Biochemist: The target is mycothiol acetyltransferase from Lawsonella: MPELHCEIDFPAQLRAQAELVCAAALSHDGVEPLSEQAAALIWADSSDTLLHAWVADDGRLVGYGNVDARRIPTIECGVHPTARNQGWGEKLLRALLAAALRIGPSDTTTSTASTDGDESLDQRLMVWSHGDLRAARHLAERLNLERSRELLRMSCPTDSLIVNLPDLAPGIEILTLAEADARFGQDTMDAEMLHVNNAAFSWHPEQSGWTVDDILSHRQEPWFAPEECFVALVTDDTAHHRAQPQVAGFVWTKLHGVAEDTPVGAAGELYLVGVDPEIQGKRIGTVLTSLALRRLSARGVPELILYVEGDNAAALKVYERNGFTVARCDVAYRCDTDYSTLISAR

The starting design is a 94-residue minibinder: MSRESQEYIREMFRYIRERRRPVARQDERFRRAFERLDDLWDRTRGRPSEEFQRLWDEFEEAFGDFMERMNRQGNRRSVLELFFGLFLSPFRRR

In silico complex, binder last:
């Protein structure tokens, strides 16, 4: 009989099996049950901000999930396709929800601040459903989870790309990030990109509040190539000398599926676009995205992809005009019920 | 061995075979373990056996060691995108 487990320590001998459950789900559904960040936690050292839950039968793992509470507690989980429709998805998710409500976010230094009617601990956790699969929707309805975000992956075959590059506004210079690094130094460019990111995404639950460590960790990723990223610099120097550049915006790109037999990659992603909101009327975002898409297209990748919030109607229209269509939806859920009801159910 | 355990490993390997793609030579032990199972599957049409169980145990160990190493190196995503499918979720938590 399969058994549900929920522990801070994940048994080392089950780690490979958790990866295999994720691979089976990916193969069956066409979408991963856990994000890269959540799946990497399979291998993480034990931590009081990390909890694992799994379903095992005779030493064989048929379901896995975790709670990452380093910021807003985030739950991701999956069940082996052959073990579905036996109630394990619901049991796994209920255990993870209960754990998330007990752990709380790692930066909750003022736990007494809940006196202002902030039972919104349900608003301070997220459950991700990658691919918006029907079974996950039904489970979310049964548990009274509310859709709070839709993250859309849009795709465009490269030969269908429509790019209209507008004229560059006066006082703006475009460089690759590699060129800017060479001219101004990496530390300076990281600080400028960090400023733009935090200004542009001050409203965003995951993208806001970056530190320089977030920039540095991205630069260390194998896919990060400064020569394939662009920055827009303010160049108004006719009456003033400047030691520091002012970055109006930047764009990062990412290649997917690069290998010996696929040296150009399988897809190119418009990974992150940040524009300083105080710099208006210069079409910085349009110029940067057009340049990045044209650069990816010139590389010869067969497909272009990007991610955009589903409620960003303006961005959706822009990308649709570039030839993009929605290929996938990932849904974040929150609790819209009293969390005591969820805890008491088990 | 239990019947349920045999069905588990058979189904797990079937899913992997259906998604197989050329893999860069990043880990010879894993690649050879996969190839031995794949060859046995072709010869037996996926029929369970003690040989299949033994080769699966070797494959599972080799896969685990490979994924642990890739995770430590920050390369987990590129292997998964090439071998099991495309485009793991890009969103970030700090």
């Amino acid at each position: 009989m399969p058994e549900l487990h929920c522990e801070i320590d994940f048994p080392a001998q089950l780690r490979a099996q958790a990866e295999l459950v994720c691979a089976a789900a990916l193969s069956h559904d066409g979408v991963e049950p856990l994000s890269e960040q959540a799946a990497a936690l399979i291998w993480a050292d034990s931590s009081d901000t990390l909890l694992h839950a799994w379903v095992a039968d005779d030493g064989r793992l048929v379901g896995y999930g975790n709670v990452d509470a380093r910021r807003i507690p985030t739950i991701e989980c999956g069940v082996h396709p052959t073990a579905r429709n036996q109630g394990w998805g619901e049991k796994l998710l209920r255990a993870l929800l209960a754990a998330a409500l007990r752990i709380g976010p790692s930066d909750t230094t003022t736990s007494t601040a809940s006196t202002d009617g902030d039972e919104s601990l349900d608003q301070r956790l997220m459950v991700w459903s990658h691919g918006d699969l029907r079974a996950a929707r039904h489970l979310a309805e049964r548990l009274n989870l509310e859709r709070s975000r839709e993250l859309l992956r849009m795709s465009c075959p490269t030969d269908s790309l429509i790019v209209n590059l507008p004229d560059l506004a006066p006082g703006i210079e475009i460089l690759t990030l590699a060129e800017a690094d060479a001219r101004f130094g990496q530390d300076t460019m990281d600080a400028e990109m960090l400023h733009v990111n935090n200004a542009a995404f001050s409203w965003h639950p995951e993208q806001s509040g970056w530190t320089v460590d977030d920039i540095l960790s991205h630069r260390q990723e194998p896919w990060f190539a400064p020569e394939e990223c662009f920055v827009a610099l303010v160049t108004d120097d006719t009456a003033h000398h400047r030691a520091q550049p002012q970055v109006a915006g930047f764009v990062w790109t990412k290649l997917h599926g690069v290998a010996e037999d696929t040296p150009v990659g399988a897809a190119g992603e418009l990974y992150l676009v940040g524009v300083d909101p105080e710099i208006q009327g210069k079409r910085i975002g349009t110029v940067l995205t057009s340049l990045a898409l044209r650069r990816l297209s010139a590389r010869g990748v067969p497909e272009l992809i990007l991610y955009v919030e589903g409620d960003n109607a303006a961005a959706l229209k822009v990308y649709e005009r570039n030839g993009f269509t929605v290929a996938r939806c990932d849904v974040a859920y929150r609790c819209d019920t009293d969390y005591s009801t969820l805890i008491s159910a088990r | 061995m239990s019947r349920e355990s045999q069905e588990y490993i058979r189904e797990m390997f079937r899913y992997i075979r259906e998604r197989r793609r050329p893999v860069a030579r990043q880990d010879e032990r894993f690649r050879r373990a996969f190839e031995r199972l794949d060859d046995l599957w072709d010869r037996t049409r996926g029929r369970p056996s003690e040989e299949f169980q033994r080769l699966w145990d070797e494959f599972e160990e080799a896969f685990g060691d490979f994924m642990e190493r890739m995770n430590r190196q920050g390369n987990r995503r590129s292997v998964l995108e090439l071998f099991f499918g495309l485009f793991l979720s890009p969103f970030r938590r700090r």

Where does it sit?

Structural biologist: Every structure and binding effect here is computed, not measured. Binder helices 1 and 3 lie against a helical patch that includes target L20, A24 and W43, with target R60 on a nearby strand. Helix 4 and the tail loop extend toward target E32, E36, R153 and H256.

Biochemist: The first round is N71Y/L88S. Binder N71, in helix 3, rests on target W43, and L88, in the tail, meets target E32 and E36. Is the variant predicted to bind less well than the start?

Structural biologist: No, better, and it becomes the current lead. Y71 covers target A40 as well as W43, while S88 keeps only target E36. The larger ring plausibly buries more nonpolar surface, though either mutation could be responsible.

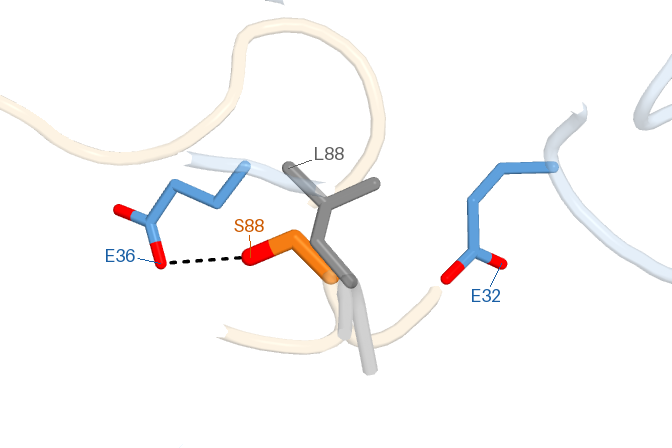
L88S beside target E32 and E36, with the old side chain gray, the new one orange and target residues blue. Dashes in these pictures mark polar contacts in a single prediction; a bond that most other predictions lack is treated as absent in the text.

Biochemist: In helix 1, M12 nestles against target L20, V21 and H80; in helix 3, Q53 grazes target R60. True or false: M12F/Q53D weakens predicted binding.

Structural biologist: True, so the lead stays. F12 touches target L20, A24 and H80, D53 has no lasting contact, and the binder shifts, losing hydrogen bonds to target S27 and Q17. A rigid ring may fit less well than flexible methionine, but D53 could contribute.

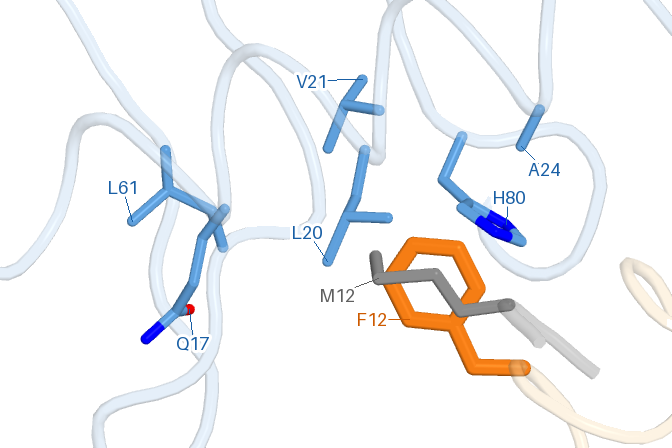
M12F among target L20, V21, A24 and H80.

Biochemist: R76, in helix 4, forms a salt bridge with target E221, and tail residue R92 brushes target Q37 and Q207. Where does R76Y/R92F stand against the current lead?

Structural biologist: Ahead in predicted binding, and both mutations carry forward. Y76 lies against target A39, A40 and W43, hydrogen-bonding to target E19 and the A39 backbone. F92 meets target L151. Tyrosine seems suited to a nonpolar patch with polar edges, although this round cannot divide the credit.

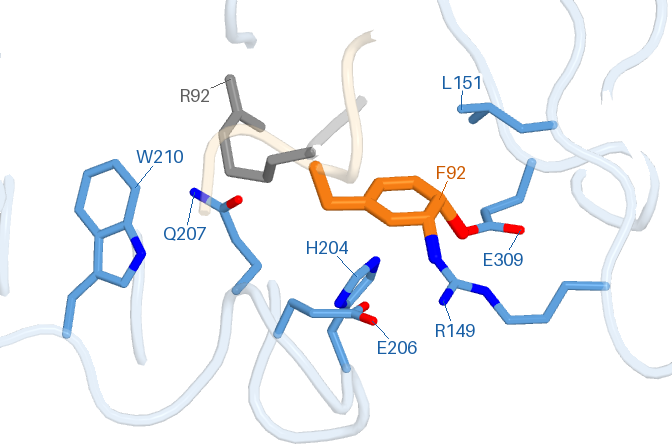
R92F near target L151, H204, E206 and Q207.

Biochemist: With F92 resting on target L151, tell me what F92Q does to affinity.

Structural biologist: It leaves computed affinity about unchanged, and the lead keeps F92. Q92 touches target L151 and W128, so an aromatic ring appears unnecessary here.

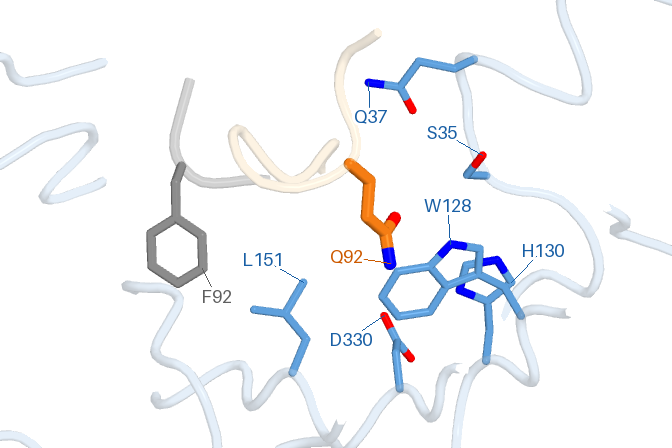
F92Q near target W128 and L151, with the old binder laid onto the new pose.

Biochemist: Binder E60, in helix 3, hydrogen-bonds to target Q17 and pairs with target R60. S89, in the tail, has no steady partner. Does E60N/S89F bind less well than the current lead?

Structural biologist: Yes, it is predicted to bind far less well, and is dropped. No reliable placement of the binder emerges, so there are no new contacts to read. Removing the charge that complements target R60 could hurt, as could crowding the tail with a ring.

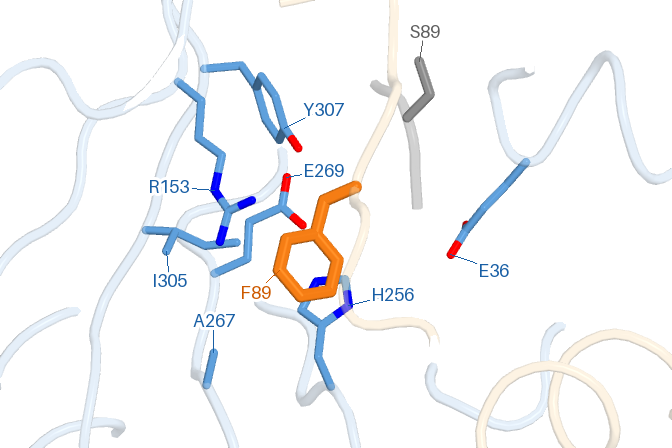
S89F with target E36, R153, H256 and Y307.

Biochemist: E18, in helix 1, makes no consistent contact with the target. True or false: E18D makes a weaker binder.

Structural biologist: False; predicted binding barely shifts, and the lead stands. D18 also stays clear of the target, and shortening a side chain there while keeping its charge probably disturbs little.

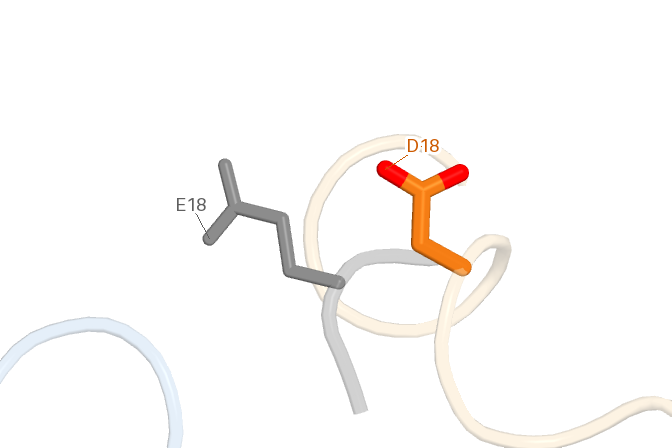
E18D, with the old binder laid onto the new pose and no target residue close enough to draw.

Biochemist: L80, in helix 4, leans on target E36. Where does L80R place?

Structural biologist: Level with the current lead in modelled binding, so L80 stays. R80 forms a salt bridge with target E19 and touches target A39, but binder M67, L86 and F87 each lose a contact. The gains and losses may cancel.

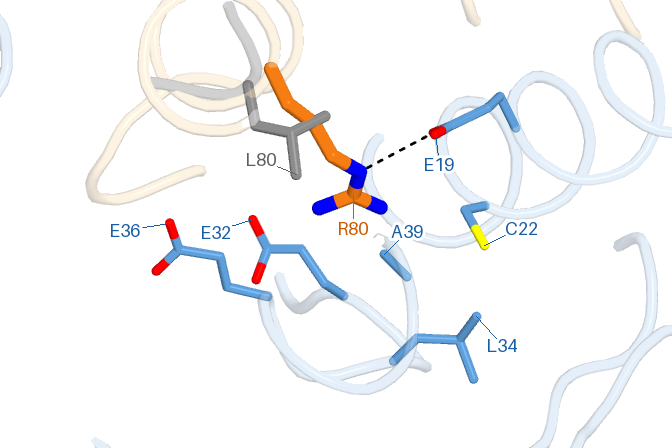
L80R near target E19, E36 and A39.

Biochemist: Binder R19, in helix 1, only skims target L26 and S27. What does R19N do to affinity?

Structural biologist: Predicted affinity is much the same, and the mutation is not kept. The shorter N19 has no persistent contact, suggesting that those light touches contribute little.

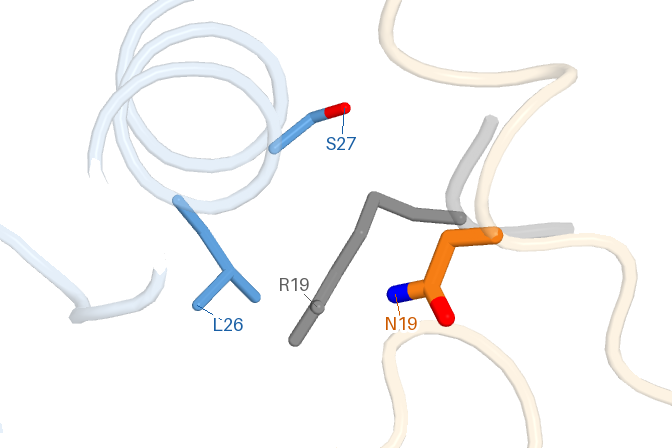
R19N beside target L26 and S27.

Biochemist: Its neighbour in helix 1, R20, has no regular partner on the target. Does R20I bind less well than the current lead?

Structural biologist: No, it is predicted to bind better, and takes over as lead. I20 has no steady contact either, but binder I16 now meets target A23 and A24, and binder M12 regains target H80. Isoleucine may help seat helix 1 indirectly; its own contacts do not explain the gain.

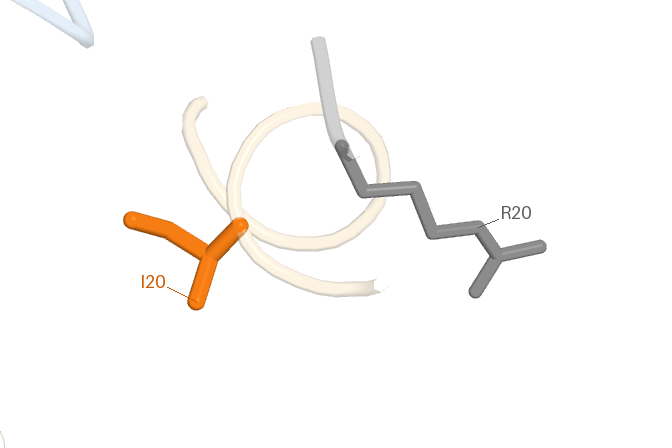
R20I, with no target residue close enough to draw.

Biochemist: Y71, in helix 3, now covers target A40, W43 and A44, while E81, in helix 4, pairs with target K254. True or false: Y71H/E81R weakens binding.

Structural biologist: True, it is predicted to be weaker, and neither mutation stays. H71 keeps only target W43, R81 just grazes target G257, and binder R72 loses its salt bridge to target D45. Both the smaller, more polar ring and the charge reversal near a lysine are plausible causes.

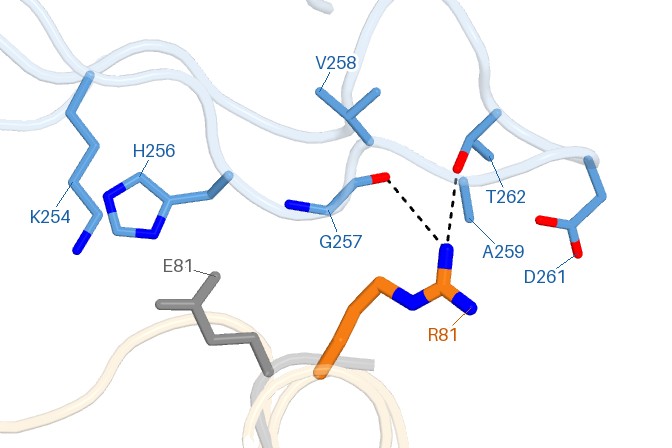
E81R near target K254, H256 and G257.

Biochemist: Y8, in helix 1, lies on target R60 and hydrogen-bonds to target Q17 and the L61 backbone. Where does Y8G stand relative to the current lead?

Structural biologist: Level in predicted binding, so the lead is unchanged. G8 gives up those contacts, while the tail picks up others at target F201, H204 and Y307. Either these compensate, or the tyrosine matters less than its contacts suggest.

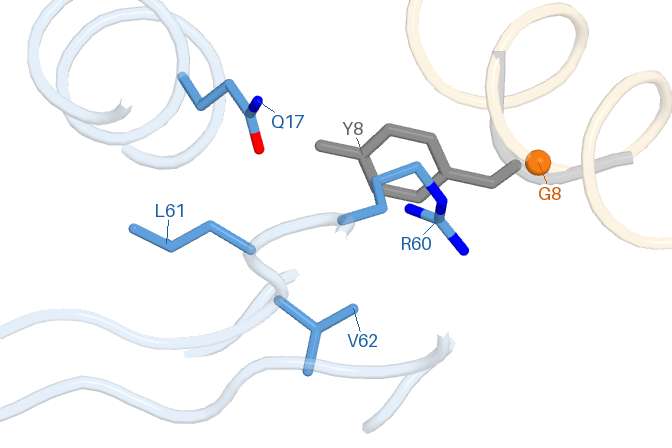
Y8G beside target Q17, R60 and L61.

Biochemist: Y8W/F87K changes that same tyrosine along with tail residue F87, which sits against target R153, H256 and I305. What happens to affinity?

Structural biologist: Computed affinity hardly moves, and the pair is set aside. W8 touches target Q17 and R60 and keeps the bond to the L61 backbone. K87 turns to target E32 and E36, whose negative charge may offset the loss of the ring's packing.

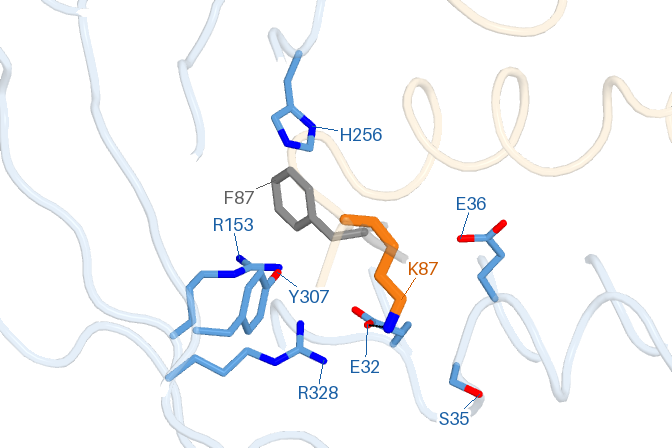
F87K among target E32, E36, R153 and H256.

Biochemist: In the current lead, binder R19 touches target L26 and hydrogen-bonds to target S27, and tail residue R93 pairs with target E269. Does R19E/R93E bind less well?

Structural biologist: No, about as well in the predictions, and the lead keeps both arginines. Binder E19 still touches target S27, while E93 finds a salt bridge with target K254 and a hydrogen bond to target Y271. The tail apparently has partners available for either charge.

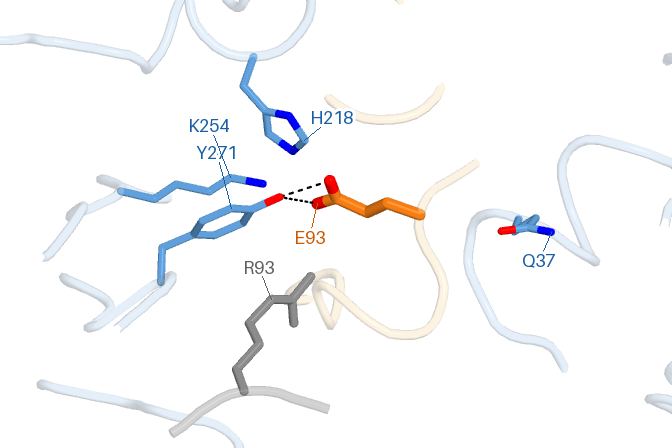
R93E near target K254 and Y271, with the old binder laid onto the new pose.

Biochemist: F59, in helix 3, lightly touches target L20, and R93 has its salt bridge to target E269. True or false: F59D/R93A makes a weaker binder.

Structural biologist: True, predicted binding is far weaker, and the variant is dropped. Its position on the target is too uncertain to assign contacts. Since position 93 tolerates glutamate, I suspect that D59 disrupts the binder's own hydrophobic packing. Still, alanine at 93 can form neither salt bridge, so it may share the blame.

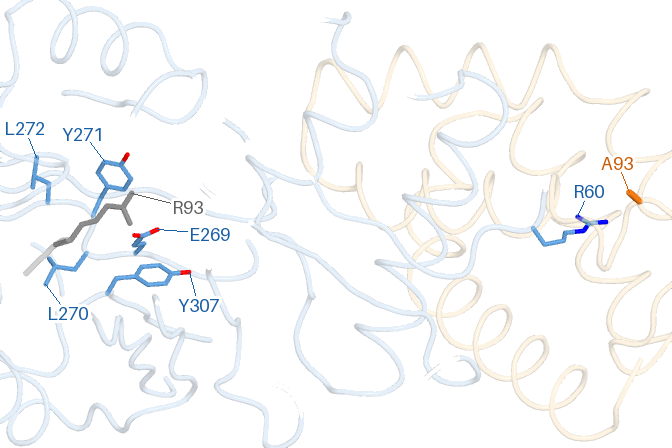
R93A near target E269, Y271 and Y307, with the variant laid onto the earlier design's pose.

Biochemist: Which design ranks highest overall?

Structural biologist: The one carrying R20I/N71Y/R76Y/L88S/R92F, which has a confidently modelled interface and is predicted to bind far better than the start: MSRESQEYIREMFRYIRERIRPVARQDERFRRAFERLDDLWDRTRGRPSEEFQRLWDEFEEAFGDFMERMYRQGNYRSVLELFFGLFSSPFFRR

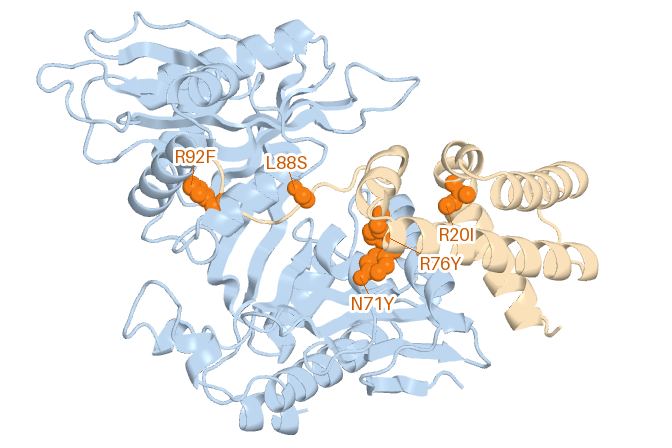
The whole final complex, with the target pale blue, the binder pale orange and side chains that differ from the start as orange spheres.

Biochemist: What does this target want from a binder?

Structural biologist: The predictions favor nonpolar side chains over the target helix bearing L20, A23 and A24, supplied here by binder M12, Y15, I16, W56 and F63. They favor tyrosines at binder 71 and 76 around target A40 and W43, though each arrives with a second mutation. Isoleucine at binder 20 helps on its own, apparently indirectly. Around that core, the best design places acidic residues opposite the target's basic ones, with binder E60 near target Q17 and R60, E68 at target R15, and E81 at target K254.

Binder positions 8, 18, 19, 80, 87 and 92 tolerate the substitutions tried, and a new salt bridge does not guarantee a predicted gain. The warnings all come from paired mutations, so each is tentative: the predictions favor avoiding bulky rings at binder 12 and 89, histidine at 71, a positive charge at 81 and alanine at 93, while keeping the acid at 60 and a hydrophobic side chain at 59.